# Mutating a nanobody against NusB, variant by variant

The target was NusB, a bacterial transcription antitermination protein, and the binder was a 113-residue nanobody (VHH).

Target sequence: MRKVGIKSRRKARQLALEVAYRLDLLSEEVNSTCQDVLSREECDNMCREFLTVIITSLEQHIDKIDELIKDSLVNWDFDRLSYIERAIMRIAVAELLGAADVPYKVTLSEAVELAKTYSTPSAAAFINGILDNIVEKLGIKKE

Starting nanobody: DVQLQASGGGSVQAGGSLRLSCVASQNVSSFADMGWYRQVPGSQRERVALIVINRPVYAGSVEGRFTISRDNAKNSIYLQMNNLKPEDSAVYYCRAEKSREYWGQGTQVTVSS

The two are predicted to dock like this:
């Protein structure tokens, strides 16, 4: 993976988080939410392409994504997750499924950083553990 | 624990303006969303305007008339309400979400025709 476009992909993940959060919290329609989010001046072509990969994967695999998260929860109900924690995990798993060219450690690290920004350090540790378990369930080889 | 203090309500004639303020006990940019809901007696609270991550989102009934803004230095959000209508009369609540939701006490807005 070239370091060119790291900022573009990081921006795309932040926008994907906004989309996933709004779909869940506000029951918005995905196309109108994506158009609103893509109206930002700072989303270049690489950002748009990566956002599309994540959101397409999220839509295509939402039932599988939620099942993977639910199966990885211990002593916690899926519906009791905060909206932000659920959204972070959903976009991270969508990336794991849809962006095979991205190393899984990058996907997990970016999800942890989003959790540190928008939730708590304990939530970030919690999310990391769940996503690491999902990586194993998906059969993704650790280096 | 997060505490939210809303203020700025009052009475105004139709077509008038009011500005609501909500002061938070912590940095307002750290919330996943923060904004305003309103409630008329006997109805459920309805969304008015939120800042979701960094983007304002408005209910259709207030778009173009209301503006939500954030001032990180004052740990505050504001709702500028212009061209007020009698149907905007309600108790307005500040809400924020991070790991859980937090609500402020309401502030009454009354718009007379």
């Amino acid at each position: 993976m070239r370091k060119v476009g790291i900022k573009s992909r990081r921006k795309a993940r932040q926008l994907a988080l906004e989309v996933a959060y709004r779909l869940d919290l506000l029951s918005e329609e995905v196309n109108s939410t994506c158009q609103d989010v893509l109206s930002r001046e700072e989303c270049d072509n690489m950002c748009r392409e990566f956002l599309t990969v994540i959101i397409t994967s999220l839509e295509q695999h939402i039932d599988k994504i939620d099942e993977l998260i639910k199966d990885s929860l211990v002593n916690w109900d899926f519906d009791r997750l905060s909206y932000i924690e659920r959204a972070i995990m959903r976009i991270a798993v969508a990336e794991l499924l849809g962006a095979a060219d991205v190393p899984y450690k990058v996907t997990l690290s970016e999800a942890v950083e989003l959790a540190k920004t928008y939730s708590t350090p304990s939530a970030a540790a919690f999310i990391n553990g769940i996503l690491d378990n999902i990586v194993e369930k998906l059969g993704i080889k650790k280096e | 624990d997060v505490q939210l203090q809303a203020s700025g309500g009052g009475s105004v004639q139709a077509g008038g303006s009011l500005r609501l303020s909500c002061v938070a006990s912590q940095n307002v940019s750290s919330f996943a969303d923060m904004g305003w809901y309103r409630q008329v007696p006997g109805s459920q609270r309805e969304r008015v305007a939120l800042i979701v991550i960094n983007r304002p989102v408005y209910a259709g009934s207030v778009e173009g008339r209301f503006t939500i803004s954030r001032d990180n230095a004052k740990n505050s959000i504001y709702l500028q309400m212009n061209n007020l209508k009698p149907e905007d009369s309600a108790v307005y609540y500040c809400r924020a979400e991070k790991s859980r939701e937090y609500w402020g006490q309401g502030t009454q807005v009354t718009v007379s025709s």

Numbering runs sequentially along each chain, without an antibody scheme. The site on NusB was mostly helical, with aromatic and aliphatic residues (Tyr21, Leu25, Leu26, Tyr83, Ile84, Tyr118) alongside charged ones (Glu18, Arg22, Glu28, Arg40, Glu41).

At the start, CDR1 of the binder lay against target Tyr21 and Ile84, while CDR2 covered target Glu18, Arg22 and their neighbours. CDR3 reached target Tyr118 and Ser119. All structures and changes in binding described here were computed, and none was measured.

## 1. R95V

The takeaway for R95V was that predicted binding held about steady. Binder Arg95, at the base of CDR3, had only grazed target Leu25, and valine made no lasting contact, so there was probably little to lose. The starting sequence remained the working design.

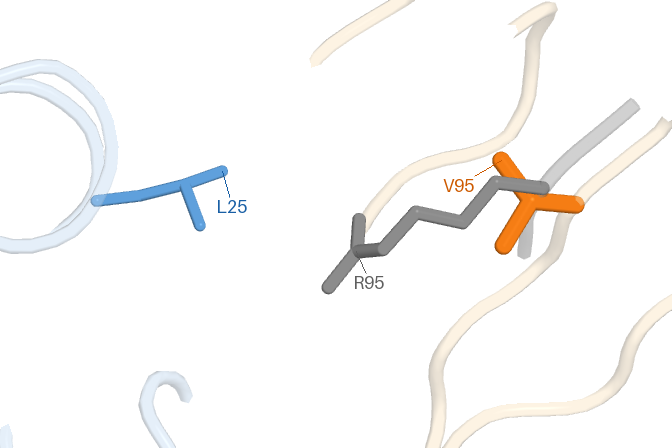
R95V beside target Leu25, with the old side chain in gray, the new one in orange and the target in blue. Here and below, any dashes link polar atoms that lie close in one sampled model; only those that persist from model to model count as bonds in the text.

## 2. D33M/K98R

Under D33M/K98R, interaction with the target was predicted to be favoured. In CDR1, Asp33 had hydrogen-bonded to target Tyr21. Methionine gave up that bond but lay against both Tyr21 and target Leu25, while binder Glu97 took over as the tyrosine's hydrogen-bond partner. In CDR3, Arg98 kept lysine's contact with target Ser119 but lost Tyr118.

Elsewhere, binder Leu50 met target Leu26, and binder Arg55 gained a salt bridge to target Glu41. A flexible, nonpolar methionine plausibly suited this greasy patch better than a carboxylate, though neither mutation was tested alone. Both entered the working design.

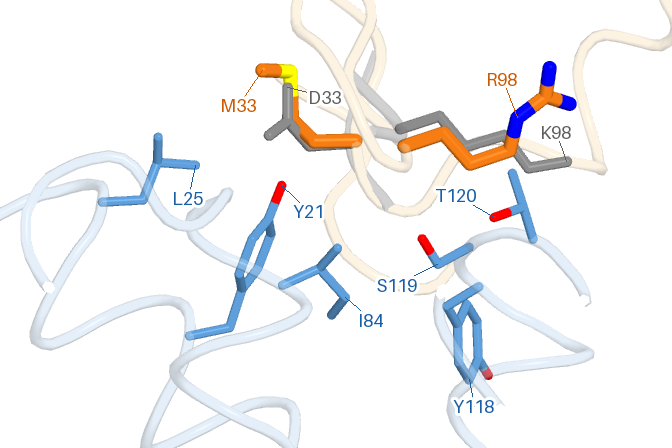
D33M and K98R with target Tyr21, Leu25, Tyr118 and Ser119.

## 3. A32R/P56I

A32R/P56I in the binder was predicted to be on par with the working design. Arg32 in CDR1 kept target Tyr21 and hydrogen-bonded to the backbone of Tyr118, but lost alanine's contact with Ile84. Binder position 56 bonded to target Arg40 through its backbone, which isoleucine did just as proline had.

Binder Arg47 gained a salt bridge to target Glu28, while binder Ile53 lost target Leu17. Such gains and losses may have cancelled, and neither mutation was kept.

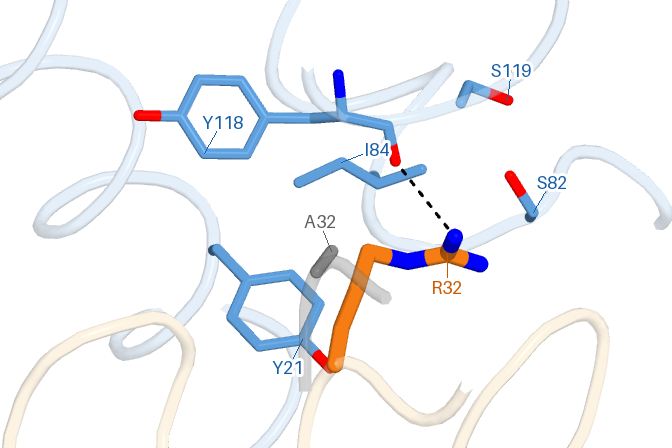
A32R with target Tyr21, Ile84 and Tyr118.

## 4. I53T/S99D

In this binder, I53T/S99D did not appreciably alter predicted binding. Ile53 in CDR2 had nestled among target Leu17, Glu18, Tyr21 and Tyr118, of which the smaller threonine reached only Tyr118. Asp99 in CDR3 settled against target Thr120, which serine had merely brushed.

Binder Val57 gained target Arg22, and binder Met33 lost target Leu25. The new contacts perhaps offset the lost packing. The working design stayed as it was.

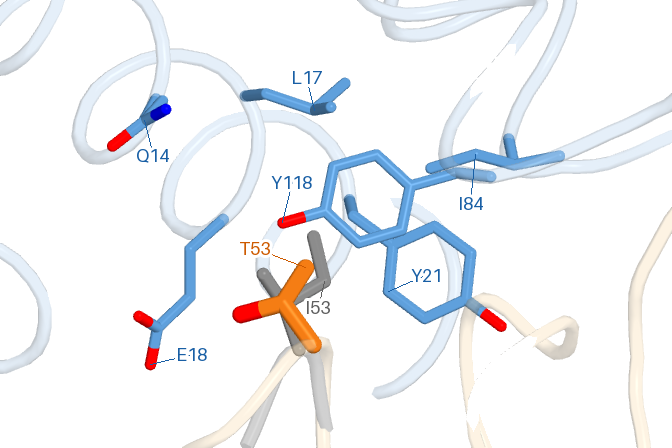
I53T among target Leu17, Glu18, Tyr21 and Tyr118.

## 5. V57I

Note that V57I was expected to leave the stability of the complex about unchanged. Val57 in CDR2 had skimmed target Arg22, Leu26, Glu28 and Arg40. Isoleucine, one carbon larger, rested properly against Arg22, but that brought no clear benefit and the mutation was not adopted here.

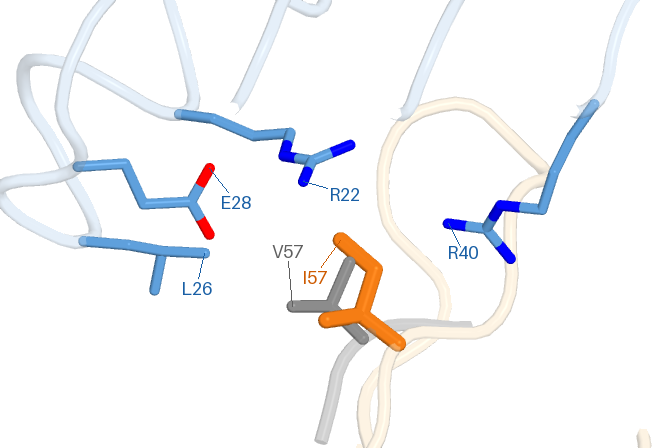
V57I with target Arg22, Leu26, Glu28 and Arg40.

## 6. R55K/V57I/R95P

The R55K/V57I/R95P variant was predicted to engage the target more strongly than the working design did. Binder Arg55 had formed salt bridges with target Glu18 and Glu41, but its charge also sat close to target Arg22 and Arg40. Lysine kept the bridges without that close approach, so its compact charged tip may have eased repulsion.

Binder Ile57 again leaned on target Arg22, Pro95 made no stable contact, and the backbone of binder Arg98 gained a hydrogen bond to target Ser82. Lysine offered a tempting explanation, but its effect was not isolated. All three mutations were carried forward.

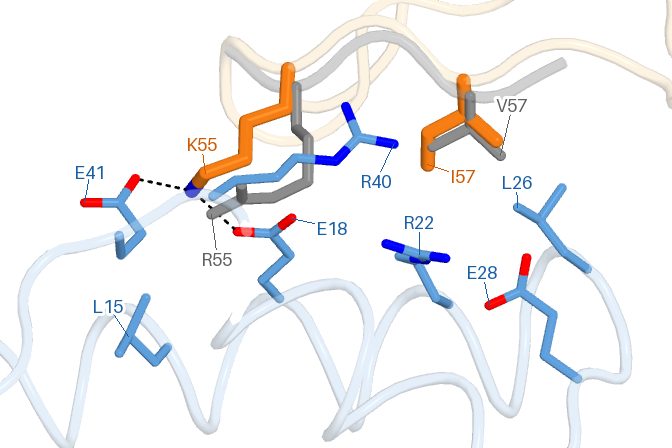
R55K and V57I with target Glu18, Arg22, Arg40 and Glu41.

## 7. V52E/I53L

For V52E/I53L, the takeaway was that predicted binding deteriorated sharply. Binder Val52 had rested on target Tyr21 and Arg22, with Ile53 fitted in next door. The variant could not be placed reliably on NusB, so its contacts were unknown. Burying a charge in place of valine may have been costly, although leucine's different branching could also have mattered. Both were discarded.

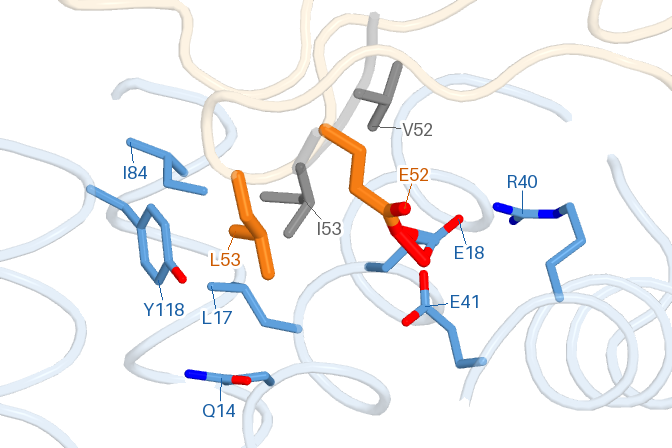
V52E and I53L with target Leu17, Glu18, Arg40 and Tyr118.

## 8. A32L/E97R/R98Y

With A32L/E97R/R98Y, the modelled interaction was heavily disfavoured. Binder Glu97 had hydrogen-bonded to target Tyr21 and the backbone of Tyr83. Binder Ala32 had touched target Tyr21 and Ile84, and binder Arg98 had met target Ser82 and Ser119.

No trustworthy arrangement emerged for the variant. Arginine cannot replace glutamate as a hydrogen-bond acceptor, which was one possible cause among several. None of these mutations was retained.

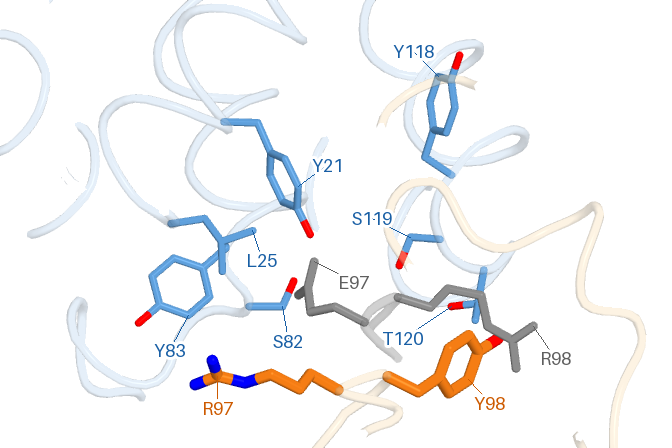
E97R and R98Y, with the variant laid onto the earlier design's pose, near target Tyr21, Ser82, Tyr83 and Ser119.

## 9. K55R/R98I

K55R/R98I gave what was predicted to be a poorer binder than the working design. Binder Arg55 kept the salt bridges to target Glu18 and Glu41 but again approached the positive Arg22 and Arg40. Binder Ile98 touched target Ser119 and Thr120 and lacked the backbone bond to Ser82. The result fitted the idea of charge repulsion at position 55, though either mutation could have been responsible. The pair was dropped.

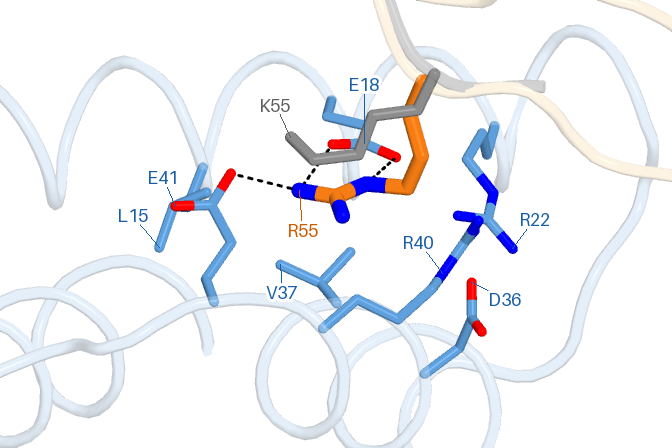
K55R among target Glu18, Arg22, Arg40 and Glu41.

## 10. L50F/P56E/R98L

In this binder, L50F/P56E/R98L reduced computed binding. Phe50 in CDR2 made fuller contact with target Leu26 than leucine had, and binder Glu56 preserved the backbone bond to target Arg40. However, binder Leu98 lost target Ser82 and Ser119 and only grazed Tyr83, while binder Ala32 came away from target Tyr21. Those losses may have outweighed the added packing, and the working design stood.

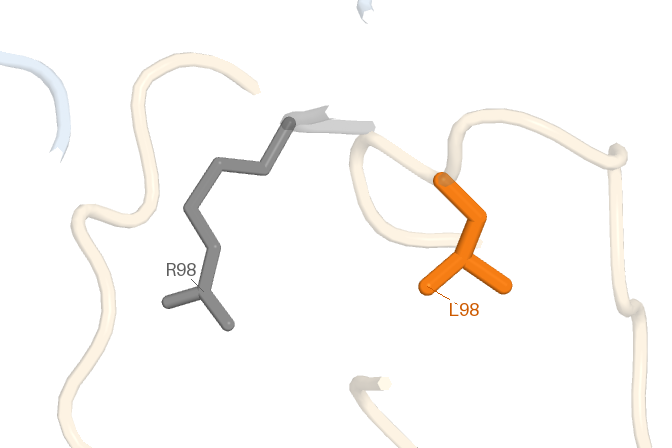
R98L, with the old binder laid onto the new pose and no target residue close enough to draw.

## 11. N54A/E97I/E101L

N54A/E97I/E101L was expected to weaken the complex greatly. Binder Ile97 lay against target Leu25 and Tyr83 but could not make glutamate's hydrogen bonds. Binder Ala54 and Leu101, at previously marginal positions, met target Glu41 and Leu25 respectively.

The whole nanobody shifted, gaining a backbone bond from its Arg98 to target Tyr83, while its Ala32 lost target Tyr21 and Ile84 and its Met33 lost Leu25. Extra hydrophobic contact apparently could not replace the polar side chains removed. The variant was set aside.

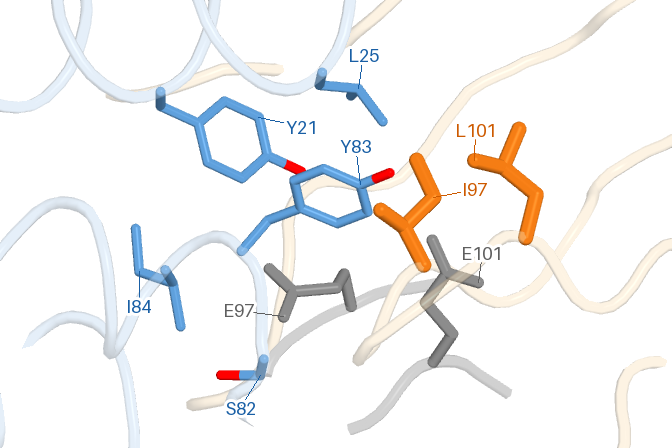
E97I and E101L with target Tyr21, Leu25 and Tyr83.

## 12. K55N/E97F/R98Y

As modelled, K55N/E97F/R98Y engaged the target far less strongly than the working design did. Binder Asn55 hydrogen-bonded to target Glu18 but, being neutral, formed no salt bridges. Binder Phe97 touched target Leu25 and Tyr83 without glutamate's hydrogen bonds, and binder Tyr98 bonded through its backbone to target Tyr83 instead of Ser82. Losing polar anchors in both CDR2 and CDR3 was a plausible cause. Nothing was carried forward.

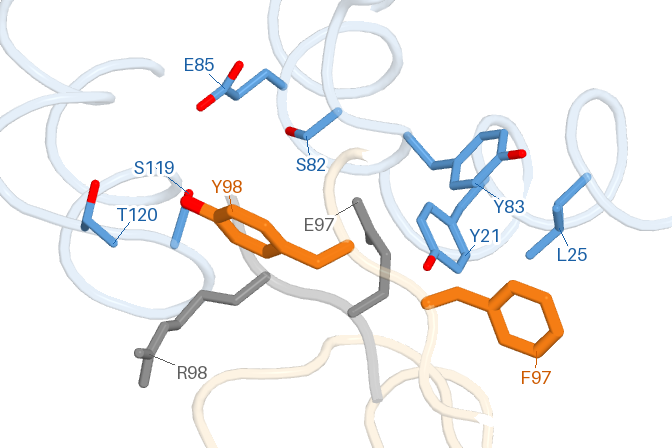
E97F and R98Y with target Tyr21, Leu25, Ser82 and Tyr83.

## 13. I53R/R98F/S99T

The takeaway for I53R/R98F/S99T was a steep fall in predicted binding. No dependable complex was obtained, leaving only the old contacts as clues. Arginine at binder position 53 may have been too long and polar for the space by target Leu17, Tyr21 and Tyr118. The CDR3 mutations could also have disturbed contacts around target Ser82 and Ser119. The working design was unchanged.

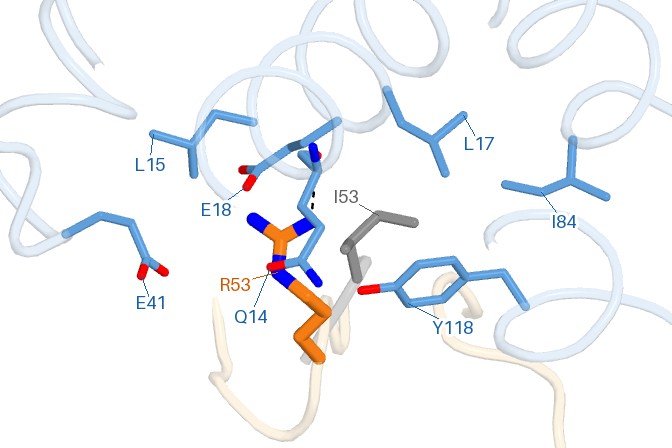
I53R with target Leu17, Glu18, Ile84 and Tyr118.

## 14. I57S

Under I57S, interaction with the target was predicted to be disfavoured. Binder Ser57 lost isoleucine's contact with target Arg22 and only brushed Leu26 and Glu28. Arg47 in the binder's framework also lost target Leu26.

Since valine and isoleucine had performed alike, this position seemed to need some nonpolar bulk, perhaps to cover the aliphatic stem of the target arginine. Ile57 stayed.

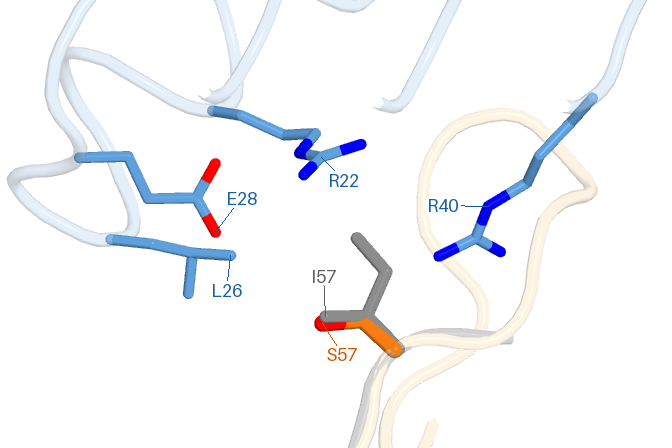
I57S with target Arg22, Leu26, Glu28 and Arg40.

## 15. V52M/R98T/R100T

V52M/R98T/R100T made a much poorer predicted binder than the working design, and its placement on NusB was uncertain. Binder Val52 had sat against target Tyr21 and Arg22, where a longer methionine might not have fitted. Binder Arg98 and, faintly, Arg100 had contacted target Ser82.

Both replacements of Val52 thus accompanied large predicted losses, but neither was tested alone. These mutations were rejected.

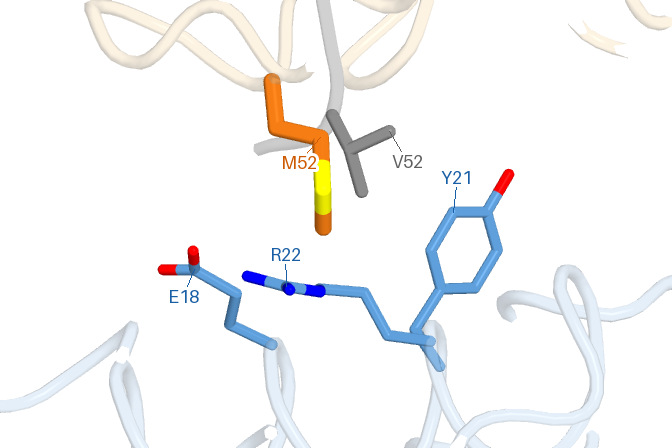
V52M, with the variant laid onto the earlier design's pose, beside target Glu18, Tyr21 and Arg22.

## 16. K55F/S99G

In this binder, K55F/S99G lowered predicted binding. Binder Phe55 still lay against target Glu18, Arg40 and Glu41, but could form no salt bridges. Binder Gly99 stayed peripheral, as serine had been, while binder Arg98 traded its bond to target Ser82 for bonds to the backbones of Lys116, Thr117 and Ser119. Those apparently did not make up for the missing charge, or for any looseness that glycine added. Neither mutation was kept.

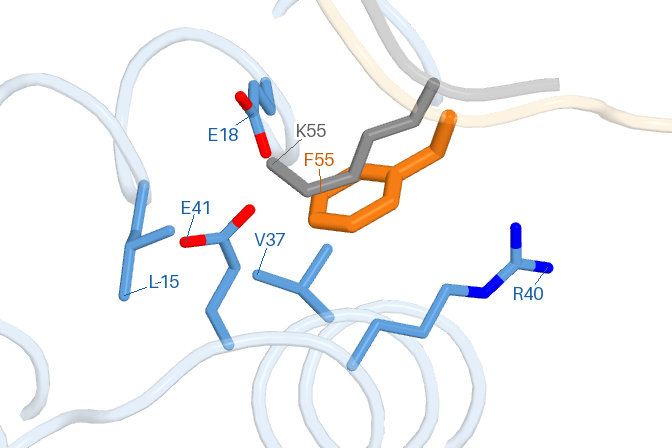
K55F with target Glu18, Arg40 and Glu41.

## 17. E101G

Note that E101G was expected to weaken the complex severely. Glu101 in CDR3 had made only glancing contact with target Leu25 and Tyr83, and glycine made none that lasted. Binder Arg98 also lost its backbone bond to target Ser82.

These contacts did not explain so large an effect. Glycine may have made the loop more flexible, but that was conjecture. Glu101 was retained.

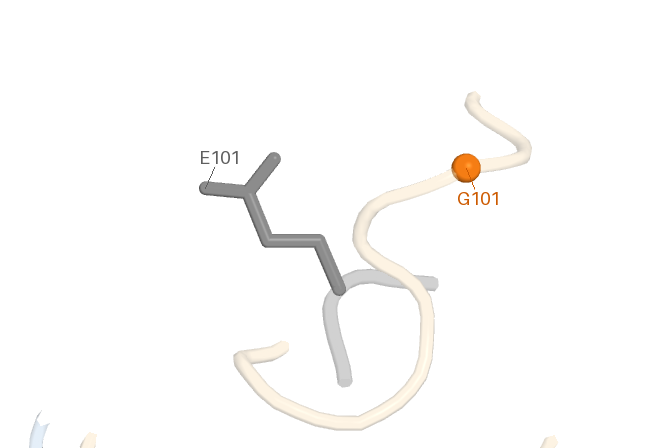
E101G, with the old binder laid onto the new pose and no target residue near enough to show.

## 18. A32H

The A32H variant was predicted to engage the target more strongly than the working design did. His32 in CDR1 kept alanine's contacts with target Tyr21 and Ile84 and added a hydrogen bond to the backbone of target Tyr118. Arginine had made that bond in variant 3 while losing Ile84, so histidine's advantage may have been managing both.

Binder Glu97 and Glu101 settled against target Leu25. Meanwhile Glu97 lost its bond to the target's Tyr83 backbone, and binder Arg98 lost target Ser82 and Ser119, suggesting those contacts were dispensable. A32H joined the working design.

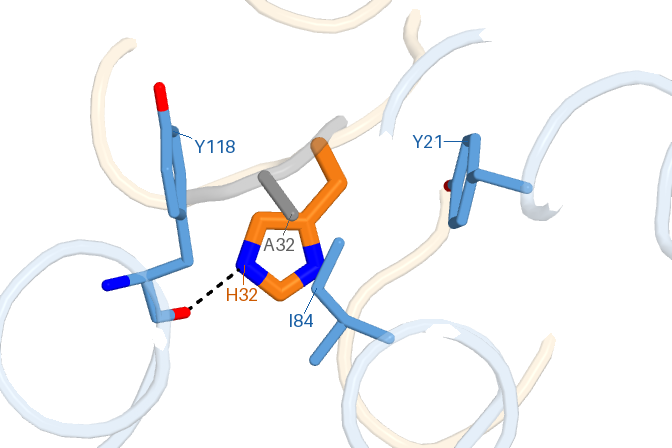
A32H with target Tyr21, Ile84 and Tyr118.

## The final design and what NusB wants from a binder

The best design overall was variant 18, carrying A32H/D33M/R55K/V57I/R95P/K98R. Its predicted binding was far better than that of the start, and its interface was modelled with confidence.

Final sequence: DVQLQASGGGSVQAGGSLRLSCVASQNVSSFHMMGWYRQVPGSQRERVALIVINKPIYAGSVEGRFTISRDNAKNSIYLQMNNLKPEDSAVYYCPAERSREYWGQGTQVTVSS

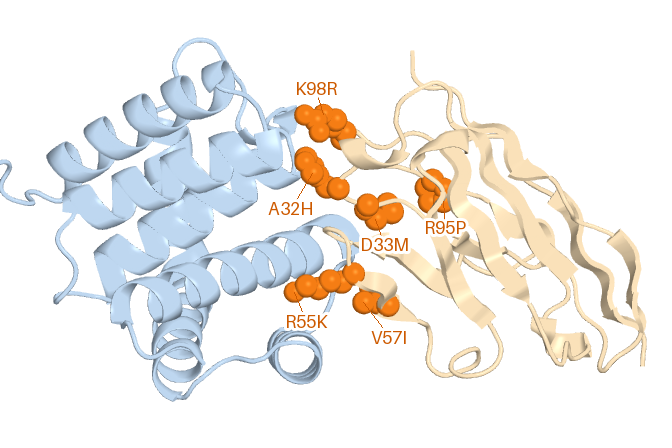
The final complex, with NusB in pale blue, the nanobody in pale orange and side chains that differ from the start as orange spheres.

The predictions favoured surrounding target Tyr21 with close packing and a hydrogen-bond acceptor. Binder Met33, Val52 and Ile53 supplied nonpolar surface, Glu97 supplied the acceptor, and His32 combined packing with a bond to the target's Tyr118 backbone. Histidine there was the only improvement traced to a single mutation.

On the charged side, they favoured lysine at binder position 55, bridging target Glu18 and Glu41 while keeping its charge clear of Arg22 and Arg40. Binder position 57 did well with a branched hydrophobic residue by target Arg22, and position 56 held target Arg40 through its backbone with each side chain tried. Binder Arg47 and Leu50 covered target Leu26, with Arg47 also pairing with Glu28, while binder position 95 needed no target contact.

The clearest things to avoid in the binder were serine at 57 and glycine at 101, each predicted to hurt alone. The predictions also went against neutral residues at 55, arginine at 53, and replacing Val52, Glu97 or Arg98, although those mutations always came with others and their individual costs remained uncertain.